The target is a helix-turn-helix transcriptional regulator from Enterobacteriaceae.

Target (residues cited without a prefix): MDSYKIAYLLSRIHEIEPLVYSLSVSTDITFTEKIKKIIESDLSRNWKLMDLRDILHMSEVSIRKKLEKENNNFNALVLDIRMHHAAKMITSTEKHINSIAYDVGYTSTSYFIRNFKSYFGITPKQFSLKVKRNN

Starting antibody Fv (heavy chain H:, light chain L:, each numbered sequentially): VH: QVQLVQSGAEVKKPGASVKVSCKGSGYTSTGYAMHWVRQAPGQRLEWIGEIIPQVNFIRYNQKFKGRVTLTVDISASTAYMELSSLRSEDTAVYYCARMHMALFSNTIWGQGTLVTVSS VL: DVVMTQSPLSLPVTPGEPASISCRSSQSLLHSNGKTFLNWYLQKPGQSPQLLIYGASNRASGVPDRFSGSGSGTDFTLKISRVEAEDVGVYYCMQALERPLTFGQGTKVEIK

Predicted starting complex, target first:
Amino acid sequence: MDSYKIAYLLSRIHEIEPLVYSLSVSTDITFTEKIKKIIESDLSRNWKLMDLRDILHMSEVSIRKKLEKENNNFNALVLDIRMHHAAKMITSTEKHINSIAYDVGYTSTSYFIRNFKSYFGITPKQFSLKVKRNN
Amino acid sequence: QVQLVQSGAEVKKPGASVKVSCKGSGYTSTGYAMHWVRQAPGQRLEWIGEIIPQVNFIRYNQKFKGRVTLTVDISASTAYMELSSLRSEDTAVYYCARMHMALFSNTIWGQGTLVTVSS
Amino acid sequence: DVVMTQSPLSLPVTPGEPASISCRSSQSLLHSNGKTFLNWYLQKPGQSPQLLIYGASNRASGVPDRFSGSGSGTDFTLKISRVEAEDVGVYYCMQALERPLTFGQGTKVEIK
């Protein structure tokens, strides 16, 4: 067996183990934080509860109940993650609003703006003006 | 366990300022904002403002316009509320509270700080 | 500002009996996203407020089953199915739909 094939196989193992080890020793984080890290690994994905079922090898009912004990639910958590990352992108980049909407998992810019306004109480444009004025 | 620990009681004269601190983890947590609320003797709870320092977002109750300043020292895990031009009507217990933004579904309150304004 | 009105303001209760507290808002607390931004808090004697109910009807973690919230739009109710001695204190409703956040006057629940 060629040494380059052995090196390739070892690199594959090396890439997988750090993520699995990090998640397995995260004993001091909440279940909500575990879900957050998974969603953030592919932020633009259209996340469904069945995706978490398949990744975590847990029933959807179990996932809902564990989040509920932490005063949360799947849809609220996804909204929090999307809105927080969108707000950070507005603050730290010059990206157009439709690009930001796509990057955080929306296919409709108008739906993104509606959800952002509901979440922060102002539109993404108003938010940008407010945070840039404070600089 | 998230716990919010506030600075001790203060006695101030009218026209002075007070700065109340609120120490605890979670100021950088996604989906949460730090709020300030006060309760004057025999009165209902009154919202002062909110801060989300990670995205540089601050909002004040307009009733306190120009008199209140909210800040966070992220490295010290400490939020601050400063109220200036104090009046006797500002005598109250001042609370910090960490609230979940989307549903307000996870609220943790500090123990409260009594601020007494008297001549 | 959204005005929150509670009734009654004082509620003497006998342990083991039910209690009911009403909260009315000056405008609908139903957001276009389908969520209702109404919370209930309990402030026990000498303590900070603590969350009981969020979103009108959801019990916070660790809150006993005897507490339930209901209502929609502008009219909301907190019920305690059987009052216990530890349930004494002042109950507040709060709206989180609009800024400033606003609270009801409070309902003082005390043992007869």

All structures and binding outcomes here are computed predictions, not measurements.

## Round 1

What do H:H100R and H:N106D do to the starting design?

They make it a far better predicted binder, and this variant becomes the working design. H:His100 hydrogen-bonds to Asp80, whereas H:Arg100 forms a salt bridge with it and a hydrogen bond to Asn72. Position H:106 only grazes the target either way, so the new charge pair is the likelier cause.

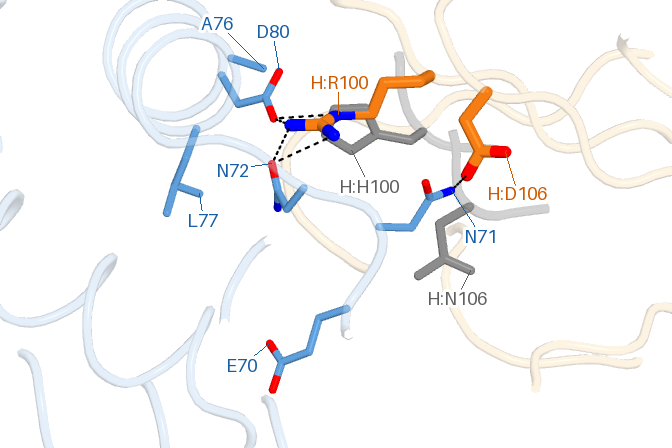
H:H100R and H:N106D near Asn71, Asn72 and Asp80, with old side chains gray, new ones orange and target residues blue. These views use one predicted model apiece and draw its polar contacts as dashes; the text goes by what most predictions agree on, which may be fewer bonds.

## Round 2

How does the working design fare with H:I52W and H:N56I?

It ranks far worse, and both are dropped. H:Ile52 rests against Phe120, while H:Asn56 just brushes Val131. Tryptophan may be too bulky beside Phe120, but the variant cannot be placed reliably, so its contacts are unknown.

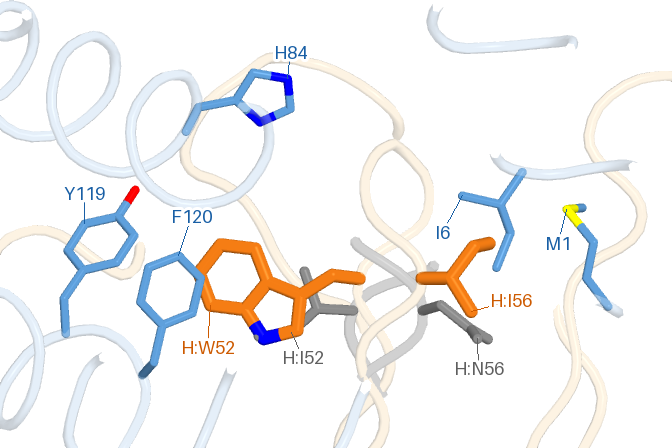
H:I52W and H:N56I, shown with His84, Tyr119 and Phe120.

## Round 3

Are H:G31V and H:M101L expected to help or hurt?

Together they are expected to hurt badly, so the working design stands. H:Gly31 lies close to Asp80, His84 and Tyr119, and H:Met101 leans on Tyr119 and Phe120. With no trustworthy structure for the variant, neither replacement can be singled out.

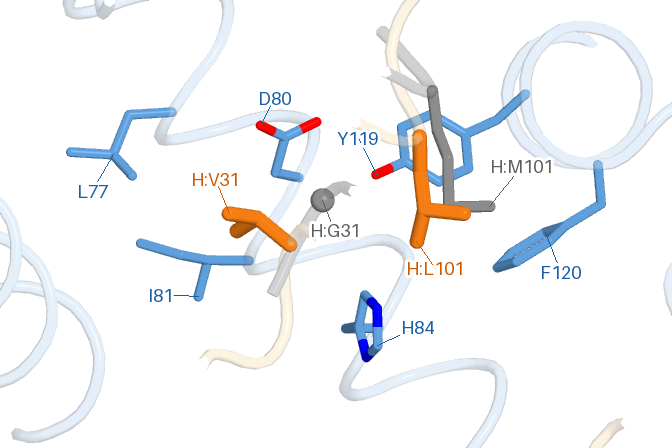
H:G31V and H:M101L, shown with Asp80, His84, Tyr119 and Phe120.

## Round 4

What follows from H:V55I and H:F57I in CDR-H2?

The modelled interaction gets weaker, and neither is kept. Both isoleucines reach Phe120 and retain Phe127, but H:55 gives up Ala87 and Lys88, and H:57 gives up Lys130. H:Thr30 also loses its hydrogen bond to Lys36. Both positions stay hydrophobic, which suggests a problem of shape.

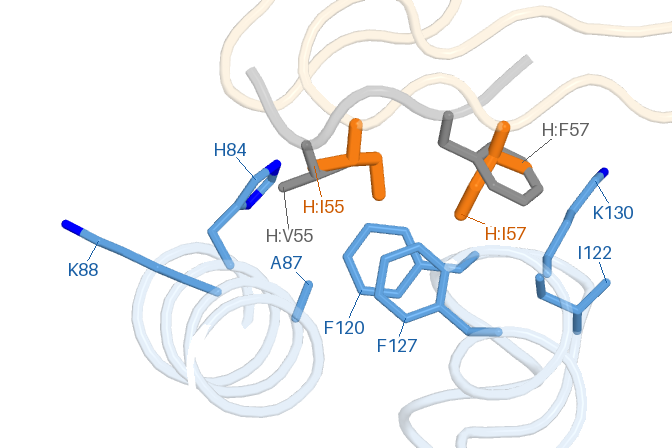
H:V55I and H:F57I among Ala87, Lys88, Phe120, Phe127 and Lys130.

## Round 5

Where does a variant with H:T30G and L:R99H rank?

It ranks far worse and is set aside. H:Thr30 hydrogen-bonds to Lys36 and sits against Asp80 and His84, while glycine keeps only a faint contact with His84. Position L:99 is peripheral before and after, so losing the threonine side chain probably matters more.

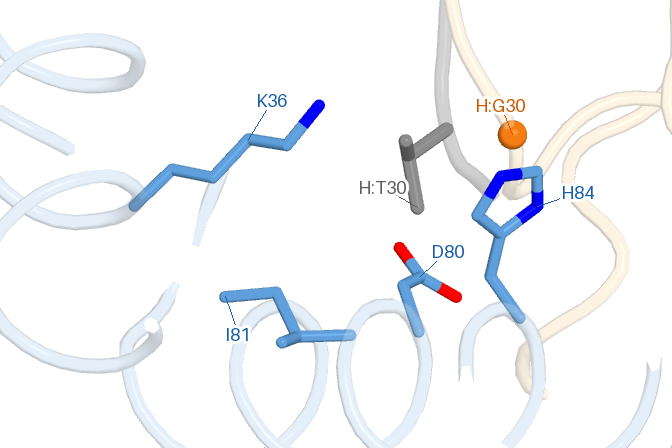
H:T30G beside Lys36, Asp80 and His84.

## Round 6

What is the effect of H:G31A with H:Y32I?

Predicted binding is much weaker, and the pair is discarded. H:Tyr32 makes only a glancing contact with Asn71, and the variant yields no dependable placement. As in round 3, a side chain at H:31 may crowd the helix bearing Asp80 and His84, though the tyrosine could also support its own loop.

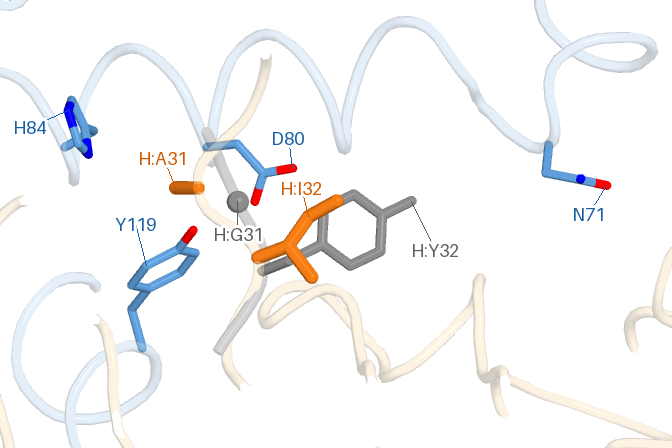
H:G31A and H:Y32I, shown with Asn71, Asp80 and His84.

## Round 7

How do H:F57L and H:A102I change the ranking?

The variant ranks better and becomes the working design. H:Ala102 scarcely reaches the target, but H:Ile102 settles against Ala76, Leu79 and Tyr119. H:Leu57 holds Phe127 and Lys130 while releasing Ile122. Filling the hydrophobic patch at H:102 plausibly outweighs the losses, which include the bond from H:Arg100 to Asn72.

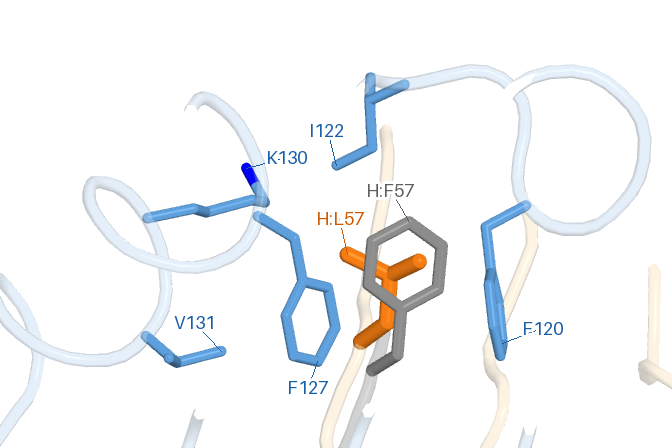
H:F57L beside Ile122, Phe127 and Lys130.

## Round 8

What happens when H:M101L is paired with L:H31F?

The design is predicted to bind more tightly, and both carry forward. L:Phe31 lies against Lys117 as well as Ser118, perhaps because its larger, nonpolar ring suits the lysine's hydrocarbon stem. H:Leu101 keeps Tyr119 but loses Phe120, and H:Arg59 gains a hydrogen bond to the Gly121 backbone. Leucine's acceptance here points to H:G31V as the likelier trouble in round 3.

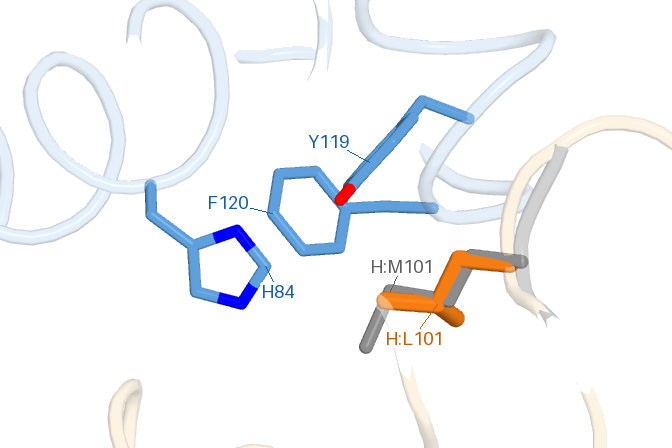
H:M101L beside His84, Tyr119 and Phe120.

## Round 9

What if H:L57F and H:I102A restore two starting residues?

The result is a poorer predicted binder, so the working design is unchanged. H:Phe57 regains Ile122, but H:Ala102 loses Ala76 and Leu79, keeping only Tyr119. This agrees with round 7, although the two positions again change together.

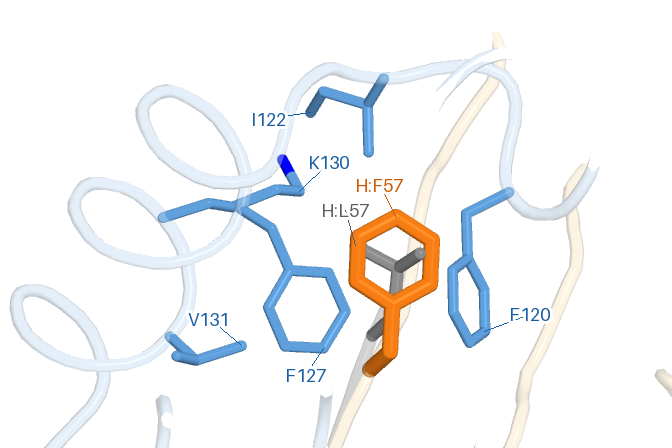
H:L57F beside Ile122, Phe127 and Lys130.

## Round 10

How does the modelled interaction respond to H:R100K and H:L101M?

It gets weaker, and both are rejected. Lysine preserves the salt bridge to Asp80 and methionine recovers Phe120, while H:Arg59 loses its bond to Gly121. The contacts at the replaced positions do not explain the decline.

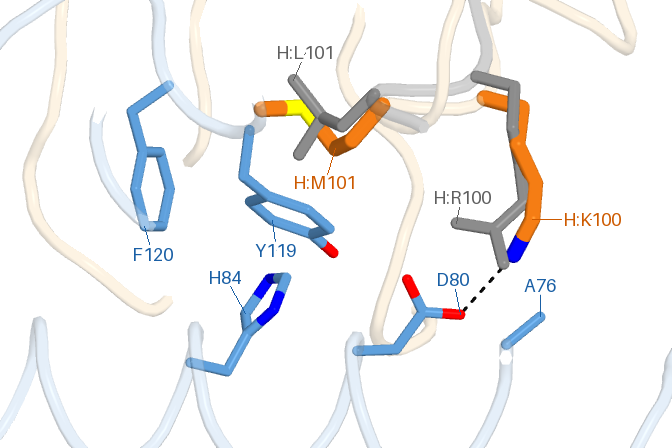
H:R100K and H:L101M near Asp80, Tyr119 and Phe120.

## Round 11

What comes of L:F31H and L:F37Y in CDR-L1?

This pair is expected to hurt and is not adopted. Histidine keeps Ser118 but loses Lys117. L:Tyr37 only skims Ser118, where phenylalanine fits closely, and L:Asn33 loses its hydrogen bond to that serine. The light chain appears to fit this helix less well.

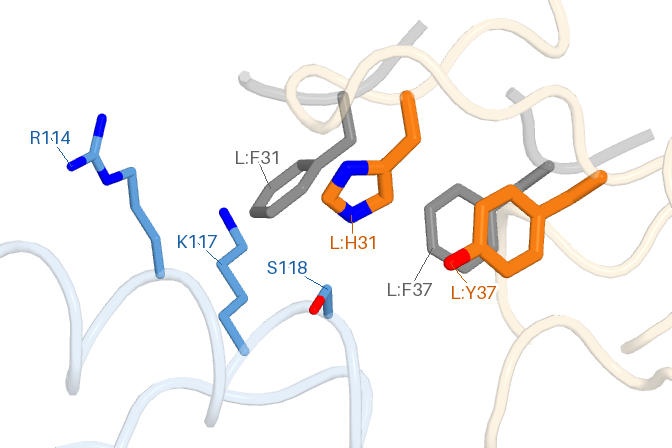
L:F31H and L:F37Y facing Arg114, Lys117 and Ser118.

## Round 12

How does a design with H:T30L and L:N33L compare?

It ranks about the same, and the working design stays. H:Leu30 keeps Asp80 and His84 and adds Lys36 and Ile81. L:Leu33 exchanges the Ser118 hydrogen bond for contact with Tyr111, while L:Ser32 gains a bond to Arg114. Gains and losses may cancel.

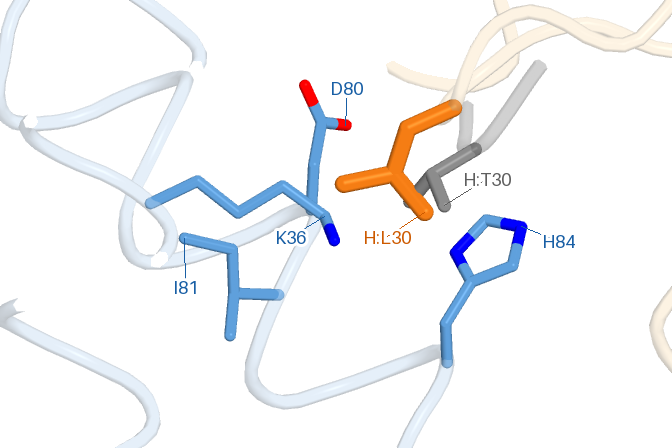
H:T30L among Lys36, Asp80, Ile81 and His84.

## Round 13

What is predicted for H:I102A combined with L:F37Y?

The variant is predicted to bind far more weakly and is dropped. Alanine retains Ala76 but loses Leu79 and Tyr119. L:Tyr37 now hydrogen-bonds to Ser118, yet that apparently cannot offset the lost hydrophobic contact. Either replacement may contribute.

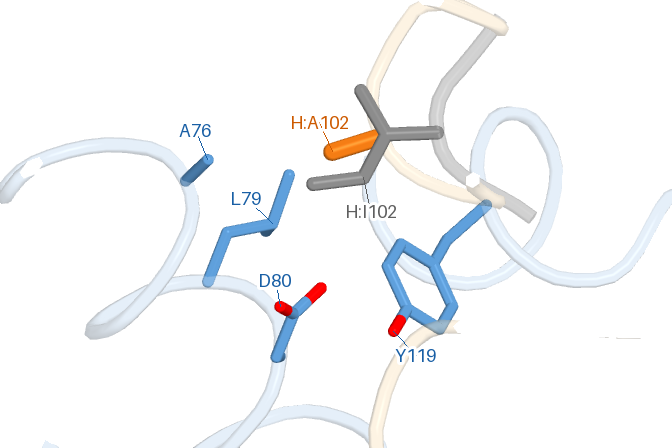
H:I102A beside Ala76, Leu79 and Tyr119.

## Round 14

How do H:G31M and L:F37Y fare together?

They rank far worse, and neither is retained. H:Met31 presses against His84 and Tyr119, but glycine's backbone hydrogen bond to His84 disappears. L:Tyr37 again has little contact with Ser118. Every variant with a side chain at H:31 ranks far worse, suggesting a need for glycine, though each carries a second replacement.

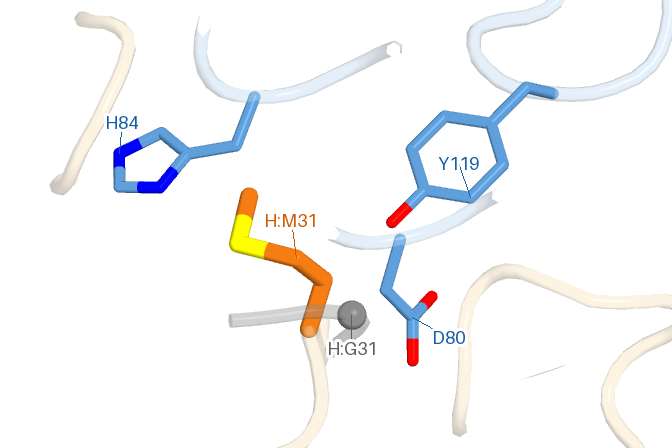
H:G31M beside Asp80, His84 and Tyr119.

## What the target favors

The best design of the series comes from round 8 and ranks far better than the start. It carries H:F57L, H:H100R, H:M101L, H:A102I, H:N106D and L:H31F.

Its sequence: VH: QVQLVQSGAEVKKPGASVKVSCKGSGYTSTGYAMHWVRQAPGQRLEWIGEIIPQVNLIRYNQKFKGRVTLTVDISASTAYMELSSLRSEDTAVYYCARMRLILFSDTIWGQGTLVTVSS VL: DVVMTQSPLSLPVTPGEPASISCRSSQSLLFSNGKTFLNWYLQKPGQSPQLLIYGASNRASGVPDRFSGSGSGTDFTLKISRVEAEDVGVYYCMQALERPLTFGQGTKVEIK

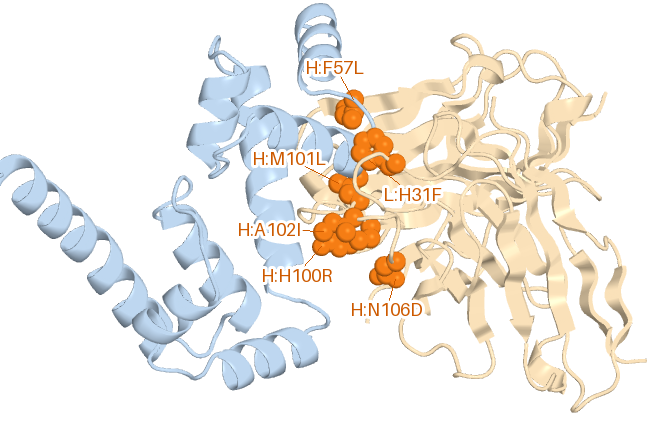
The final complex, with the target pale blue, the binder pale orange and side chains that differ from the start as orange spheres.

Because replacements come in pairs, preferences at single positions are inferences. In CDR-H3, the predictions favor arginine at H:100 opposite Asp80, leucine at H:101 against Tyr119, and isoleucine at H:102 to cover Ala76, Leu79 and Tyr119. In CDR-H2, they favor the modest aliphatic side chains of H:Ile52, H:Val55 and H:Leu57 around Phe120 and Phe127, with H:Arg59 bonding to the target backbone. Along Lys117 and Ser118, they favor phenylalanines at L:31 and L:37.

Near His84, the preferred arrangement is glycine at H:31 beside a threonine or leucine at H:30. The predictions disfavor adding a side chain at H:31, removing the one at H:30, shrinking H:102, placing tryptophan at H:52 or adding a hydroxyl to L:Phe37.